A nanobody against a bacterial DNA alkylation repair protein: substitutions at a helical, lysine-rich surface

The target was a DNA alkylation repair protein from Bacteroidota, possibly one domain of a longer protein. Proteins of this family are involved in repairing DNA damaged by alkylation.

Target sequence: MSTDLSIHAQLQAIKARLQAEASPEAGKSAAYFIPGIQKQYGVRMPVLNEIANLFKSGGLPLADALWIEGSHEEQLLAARIIGKLGRKDPEAVLERIERYSAGINNWAVCDALGMQAIHGIREKYQVELFALAHRLAMAESIWQRRLALVLVQWYTRHTHLVPEIEALVTVLENDEAYYVQKAISWIKRNLSKKK

The binder was a nanobody, a single antibody domain that recognizes its target mainly through three loops, CDR1, CDR2 and CDR3. Residues of both chains are numbered sequentially along the sequences shown, not by an antibody scheme.

Starting nanobody sequence: QVQLQESGGGLVQAGGSLRLTCALSERTDSLDELGWFRQPPGKEREFVASLILLNGSKHYTDSVKGRFTISRDNAENTLYLQMNSLKTEDTAVYYCAAQKKSGSGPIPFADYWGQGTQVTVSS

Computed backbone of the complex, before any changes:
Amino acid sequence: MSTDLSIHAQLQAIKARLQAEASPEAGKSAAYFIPGIQKQYGVRMPVLNEIANLFKSGGLPLADALWIEGSHEEQLLAARIIGKLGRKDPEAVLERIERYSAGINNWAVCDALGMQAIHGIREKYQVELFALAHRLAMAESIWQRRLALVLVQWYTRHTHLVPEIEALVTVLENDEAYYVQKAISWIKRNLSKKK
Amino acid sequence: QVQLQESGGGLVQAGGSLRLTCALSERTDSLDELGWFRQPPGKEREFVASLILLNGSKHYTDSVKGRFTISRDNAENTLYLQMNSLKTEDTAVYYCAAQKKSGSGPIPFADYWGQGTQVTVSS
Repeated sequence: MSTDLSIHAQLQAIKARLQAEASPEAGKSAAYFIPGIQKQYGVRMPVLNEIANLFKSGGLPLADALWIEGSHEEQLLAARIIGKLGRKDPEAVLERIERYSAGINNWAVCDALGMQAIHGIREKYQVELFALAHRLAMAESIWQRRLALVLVQWYTRHTHLVPEIEALVTVLENDEAYYVQKAISWIKRNLSKKK
Repeated sequence: QVQLQESGGGLVQAGGSLRLTCALSERTDSLDELGWFRQPPGKEREFVASLILLNGSKHYTDSVKGRFTISRDNAENTLYLQMNSLKTEDTAVYYCAAQKKSGSGPIPFADYWGQGTQVTVSS
């Protein structure tokens, strides 16, 4: 869909689509696999991916509006739309990821910010992403600490960055949170594949 | 394929103890995490405890902390759940679960599940 609509009109179109695609079965499944969802429509990921593609031209203003709406699906869409900016405005992308991270309440939104949202900037802005990760590693929120680890997950494929990844892991190695330890296990598994 | 077989369930009075055992059909080399879930009567299956194999970290749902202990015996390919100070609320079918290293997500995404063993705690 070509979108020359206002951000408000785009948001209303997205909300209408989410409502139309809502499924009790999808909502029950999400609640089971993703503890911590506070508000949701119950929409499956293929539909969310389609919506993100259709509305990607809404850019950061649309992503911000979706994040403020605050449902699970709207937060996942915000992360995906940010990731579709390509190399546009990397400073603003980094700022959003850090700011949005204060509102994370589950692993799926955390990982969407750490994987999908950085897709356009991860190849060129590794220094900035590691700096962000080190700030998040010191946060009180378990989700911000997990995000620190997820942000550097893609770099496990880059042998020269392994020492920096290991330094970050060391900061969090004694963290008692399950989701932080699970992210460490994920990183170590990926590092072992390079052998 | 890894097959999981639970045992050690039964009837026990409140305050008592049971030890659940889960036999795995092969070595855990291909696995990332082992866990215990339970399904109380008329309710959805819920997380109880897990063990991340890489570093041995253990995690418990709040209602069982201090009473239940997850552990394993590498030599016997066996996962345990020691359940002490049992309460009537602990009555459920208990399931062993295992997640492959190639799997994704937290332990509810486990790739392998046992058939369950009944635990009944009488007052």

The structures and the verdicts on binding were all computed, not measured, so whether any of these nanobodies really binds is unknown.

The modelled site lay on target helices and combined two kinds of surface. One was aromatic: Y32, F33, W107, Y178 and Y179. The other was polar and largely positive: K28, Q181, K182, S185, K188 and R189. In the starting design, CDR1 placed the acids D32 and E33 near target K182, CDR2 lay along Y178, Q181 and K188, and CDR3 covered the aromatic patch with P106, P108 and F109. The framework also took part, with E44 forming a salt bridge to target K28. This design was the first reference; each variant below was compared with the best design so far.

The first variant combined D32→Q in CDR1 with P106→W in CDR3. D32 had formed salt bridges with target K182 and R189 and a hydrogen bond with S185, while P106 had packed against W107, Y178 and Y179. The pair was predicted to impair binding severely, and the reference was kept. The model found no reliable placement for the variant, so its new contacts cannot be read. Glutamine has no charge to offer K182 and R189, which may have contributed, but the effects of the two substitutions cannot be separated.

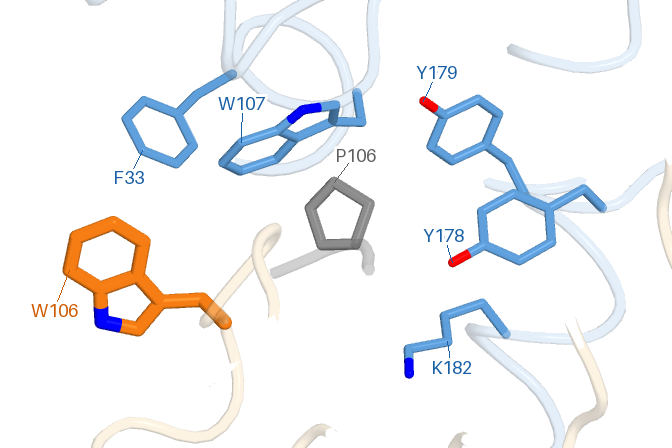
P106→W laid onto the reference's pose, with target F33, W107, Y178, Y179 and K182; the old side chain is gray, the new one orange and the target's residues blue. Dashes in these pictures mark polar contacts in a single prediction; the text follows the consensus of the predictions, so the two can differ.

The next variant carried K101→A, in CDR3. K101 had rested against target R189 and had also made a hydrogen bond to it through its own backbone. Predicted binding was essentially unchanged, so the reference stayed in place. A101 kept both the backbone hydrogen bond and the contact with R189. The long, charged side chain therefore seems to have added little here, perhaps because lysine and arginine carry the same charge.

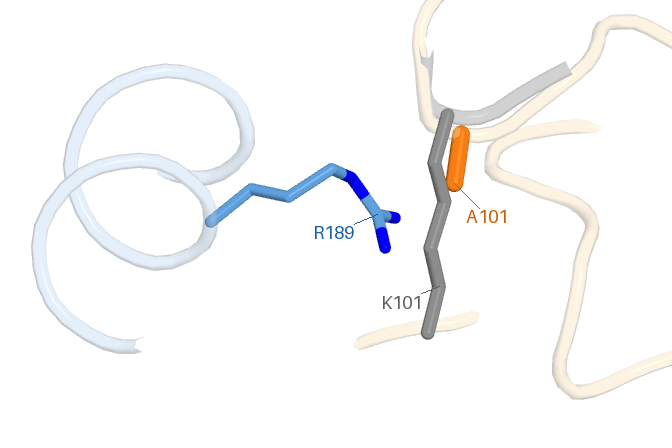
K101→A beside target R189.

Two CDR2 substitutions came together next: S50→N and L54→I. S50 had only grazed target Y178, whereas L54 had packed against S185 and K188. Predicted binding was sharply reduced, and the reference did not change. No dependable pose emerged, so the contacts do not explain the loss, nor can it be assigned to either residue. Leucine and isoleucine are similar in size and greasiness, which makes the result hard to anticipate from chemistry alone.

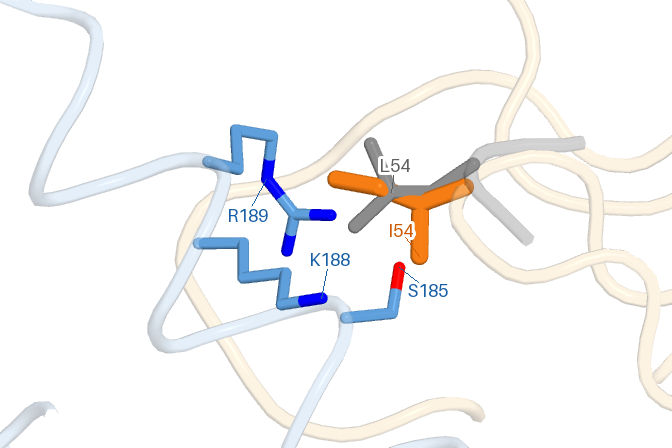
L54→I with target S185, K188 and R189.

E33→S tested the second CDR1 acid on its own. E33 had formed a salt bridge with target K182, and had both hydrogen-bonded to and packed against Y178. The variant was predicted to impair binding by a wide margin, leaving the reference as it was. Its placement was too uncertain for new contacts to be described. The likely reason is that serine, short and uncharged, cannot replace a salt bridge to lysine.

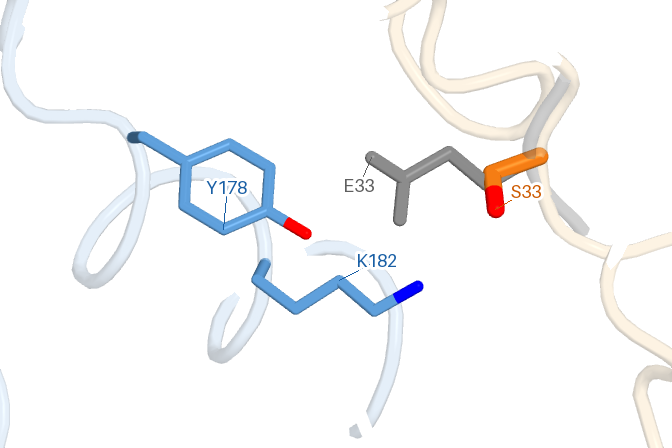
E33→S laid onto the reference's pose, with target Y178 and K182.

At position 55 in CDR2, the substitution was N55→Q. N55 had made a hydrogen bond to target Q181. Predicted binding was improved, and this variant became the new reference. Q55 hydrogen-bonded to both the side chain and the backbone of Q181 and also packed against S185, a contact that L54 gave up. Glutamine keeps asparagine's amide on a longer side chain, and the extra length probably accounts for the wider contact.

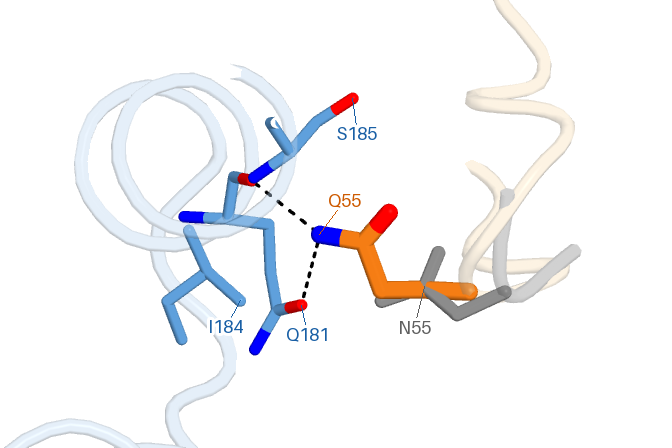
N55→Q with target Q181, I184 and S185.

The following variant paired K101→E with I107→V, both in CDR3. K101 had its packing and backbone hydrogen bond to target R189; I107 had a backbone hydrogen bond to Y178. The pair was predicted to impair binding, and the reference, now carrying Q55, was retained. E101 still lay against R189, but no salt bridge was modelled despite the opposite charges, and both backbone hydrogen bonds disappeared. P108 also lost its contact with Y32, and F109 its contact with F33. Loosened CDR3 contacts may explain the result, though not which substitution was responsible.

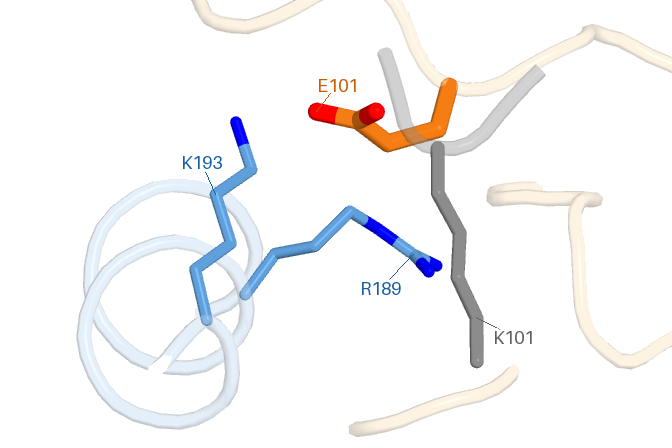
K101→E with target R189 and K193.

S50→D in CDR2 was then joined with P106→T in CDR3. S50 had barely met target Y178, while P106 had covered W107, Y178 and Y179. Predicted binding fell steeply, and the reference stood. D50 now packed against Y178, but T106 reached only W107, and the I107 backbone hydrogen bond to Y178 was lost, as was D32's hydrogen bond to S185. New contacts elsewhere, including P108 with P35, did not make up for this. The smaller contact at 106 may have mattered, but D50 could equally have been at fault.

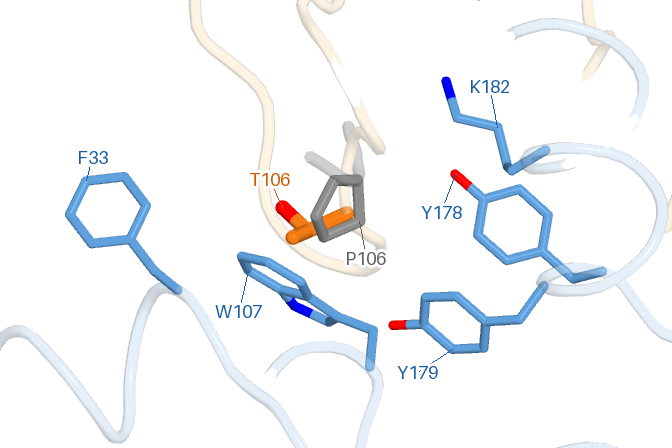
P106→T with target F33, W107, Y178, Y179 and K182.

Q55→I asked what an oily side chain would do at position 55. Q55 had its two hydrogen bonds to target Q181 and its contact with S185. Predicted binding was about level with the reference, which was not replaced. I55 lost the hydrogen bonds but packed against Q181, S185 and K188. Broader nonpolar contact probably offset the lost polar bonds.

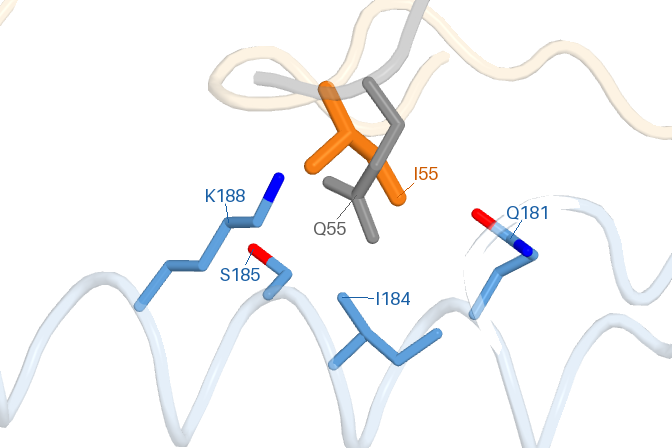
Q55→I with target Q181, I184, S185 and K188.

S50→Y placed a large aromatic residue at the spot in CDR2 where S50 had just grazed target Y178. The variant was predicted to impair binding, and the reference was carried on. Y50 did pack against Y178, but CDR3 changed around it: P106 lost W107, P108 lost Y32, and the I107 backbone hydrogen bond to Y178 vanished. The bulk of tyrosine may have gained one contact at the expense of several others.

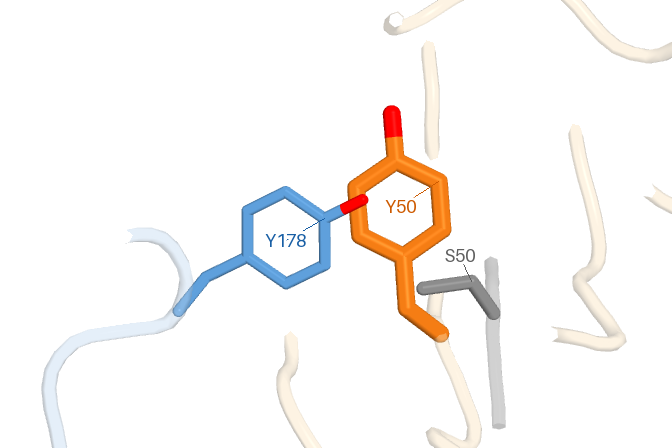
S50→Y beside target Y178.

Two CDR3 substitutions, P106→F and F109→T, were made next. P106 had packed against target W107, Y178 and Y179, and F109 against F33 and W107. Together they were predicted to weaken binding, so the reference held. F106 made only slight contact with Y178 and K182, T109 kept F33 but not W107, and I107 again lost its backbone hydrogen bond to Y178. Threonine is smaller than phenylalanine and not aromatic, which may explain the thinner contact at 109; the share of each substitution remains unknown.

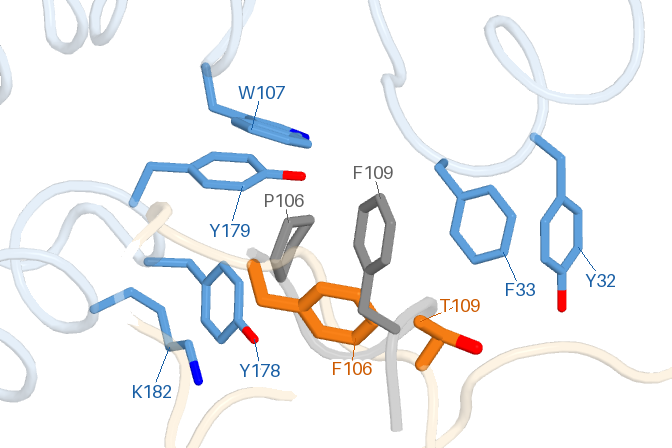
P106→F and F109→T with target Y32, F33, W107, Y178, Y179 and K182.

In CDR2, L54→W was combined with Q55→L. L54 had packed against target K188, and Q55 had held Q181 and S185. Predicted binding was reduced, and the reference remained. W54 still packed against K188, while L55 touched Q181 alone, without hydrogen bonds. S57 and H59 each gained a hydrogen bond to Q181, evidently not enough to compensate. The lost contact with S185 is one plausible cause, but the two substitutions cannot be told apart.

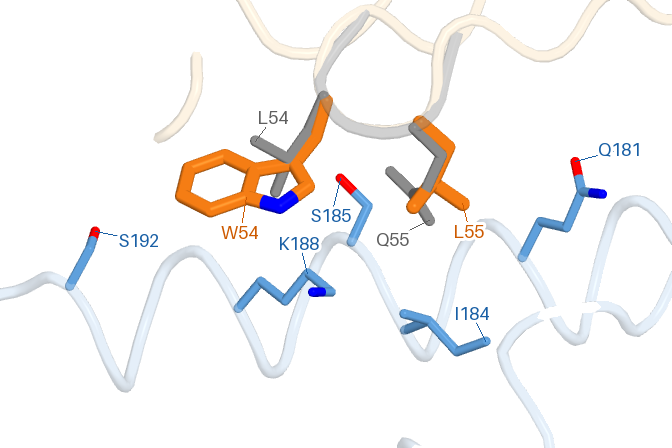
Q55→L and L54→W with target Q181, I184, S185, K188 and S192.

Q55→N, which restored the original residue, was paired with F109→W in CDR3. Q55 had its hydrogen bonds to target Q181 and its contact with S185; F109 had packed against F33 and W107. The variant was predicted to bind far less well, and the reference was unaltered. N55 kept one hydrogen bond to Q181, but W109 held no stable contact with the target, and P106 and I107 both lost contacts with Y178. The larger tryptophan may not have fitted where phenylalanine had, although the change at 55 was also present.

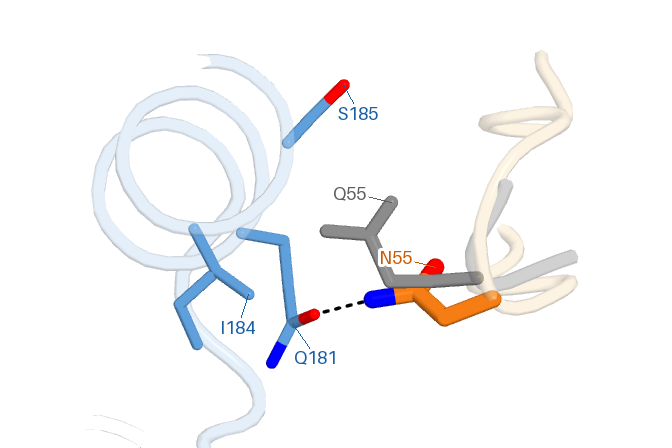
Q55→N with target Q181, I184 and S185.

Q55→S shortened the same CDR2 side chain further, with no other substitution. The contacts at stake were again the paired hydrogen bonds to target Q181 and the packing on S185. Predicted binding was reduced, and the reference was kept. S55 retained a hydrogen bond to Q181 but lost the one to its backbone and the contact with S185. Serine is probably too short to cover both residues.

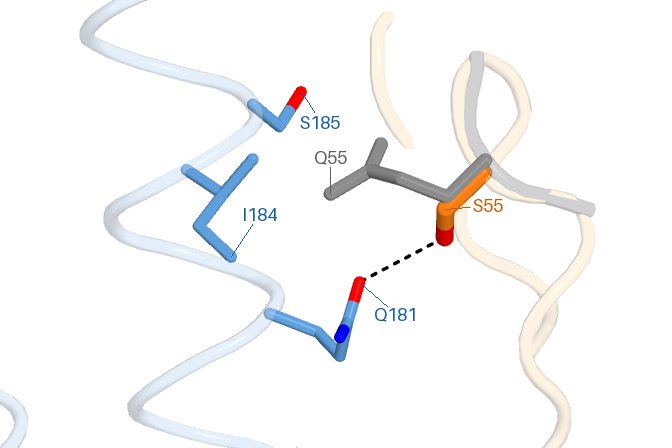
Q55→S with target Q181, I184 and S185.

S50→R replaced the small CDR2 residue that grazed target Y178 with a long, positively charged one. It was predicted to impair binding greatly, and the reference was not updated. No trustworthy pose was obtained, so the new contacts are unknown. Arginine's size, its positive charge near a lysine-rich surface, or both may have been unfavorable.

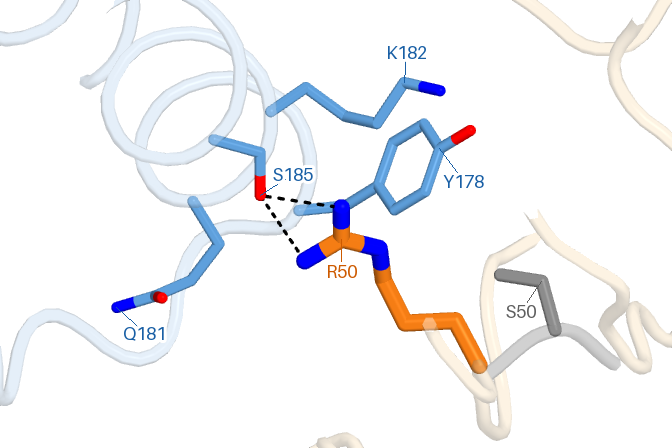
S50→R with target Y178, Q181, K182 and S185.

S57→Y, also in CDR2, changed a serine that had made only marginal contact with target Q181. The variant was predicted to improve binding and became the reference. Y57 hydrogen-bonded to the backbones of E176 and Y178 and packed against E176, Y178 and Q181, although D32 no longer packed on R189. Tyrosine's large aromatic ring and polar hydroxyl probably suited this stretch better than a small serine.

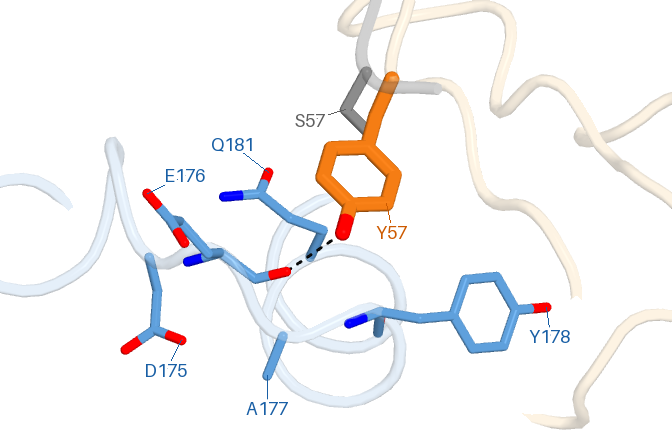
S57→Y with target D175, E176, A177, Y178 and Q181.

The next variant joined D32→E in CDR1 with P108→Y in CDR3. D32 had formed salt bridges with target K182 and R189 and a hydrogen bond with S185; P108 had packed against Y32 and F33. Predicted binding was improved again, and both substitutions passed into the reference. E32 kept K182 and S185 but not the salt bridge to R189. Y108 held Y32 and F33 and added P35, while G105 gained a backbone hydrogen bond to K182. The larger aromatic surface at 108 may have helped, but the gain belongs to the pair.

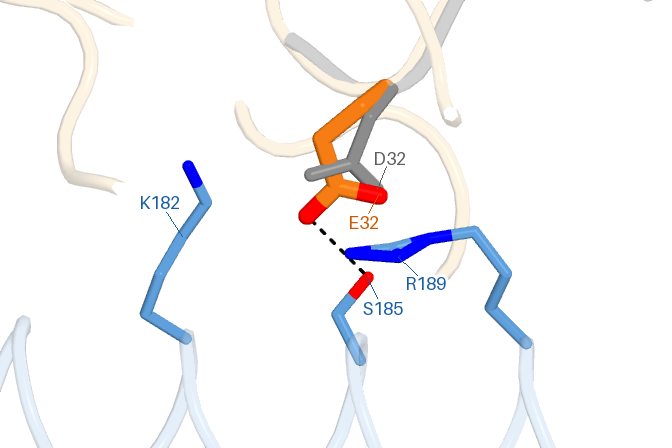
D32→E with target K182, S185 and R189.

Finally, Y57→S returned CDR2 position 57 to serine, alongside G105→R in CDR3. Y57 had contacted target E176, Y178 and Q181, and G105 had hydrogen-bonded to K182 through its backbone. Predicted binding was much the same, and the reference was retained. S57 again merely grazed Q181, while R105 kept the backbone hydrogen bond and packed against W107. That new packing may have offset the loss of tyrosine, but the pair leaves this unresolved.

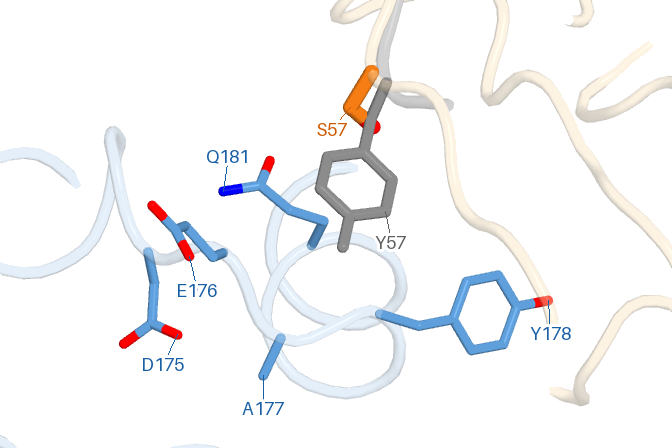
Y57→S with target D175, E176, A177, Y178 and Q181.

The best design overall was therefore the reference carrying D32→E, N55→Q, S57→Y and P108→Y. Its predicted binding was far better than that of the starting nanobody.

Final nanobody sequence: QVQLQESGGGLVQAGGSLRLTCALSERTDSLEELGWFRQPPGKEREFVASLILLQGYKHYTDSVKGRFTISRDNAENTLYLQMNSLKTEDTAVYYCAAQKKSGSGPIYFADYWGQGTQVTVSS

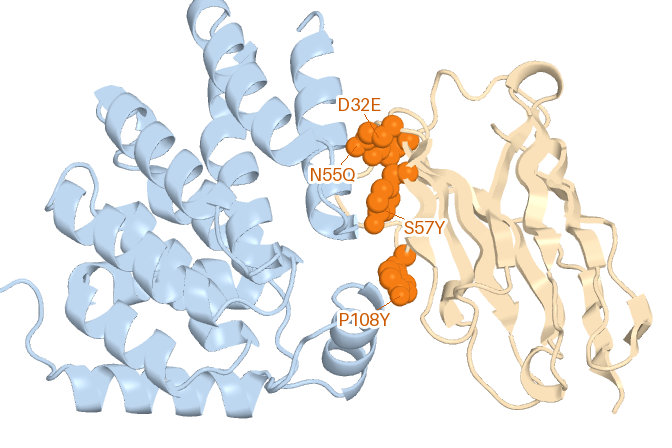
The whole final complex, with the target pale blue, the binder pale orange and the side chains that differ from the start shown as orange spheres.

For this target, the predictions favor acids in CDR1 facing K182. E33 has the clearest support, since its replacement by serine alone was costly. An acid at 32 also looks sensible, but both substitutions there came with others. In CDR2, position 55 favors a side chain that covers Q181 and also reaches S185: glutamine and isoleucine did, and were predicted to be equivalent, whereas serine did not and fared worse. Position 57 can gain from tyrosine, although the benefit may depend on its surroundings. Position 50 is best left as serine, because every larger residue tried there accompanied a loss, and tyrosine and arginine did so alone.

In CDR3, the predictions favor keeping P106 and F109 against the aromatic patch around F33, W107 and Y178, and tyrosine at 108 is promising. All the evidence at these three positions comes from paired substitutions, so it is suggestive only. K101 tolerates alanine, which leaves it free to change. The backbone hydrogen bond from I107 to Y178 deserves watching: wherever it was seen to vanish, predicted binding fell. What to avoid, then, is removing the acid at 33, crowding position 50, shortening position 55, and trading the settled CDR3 contacts for a single new one.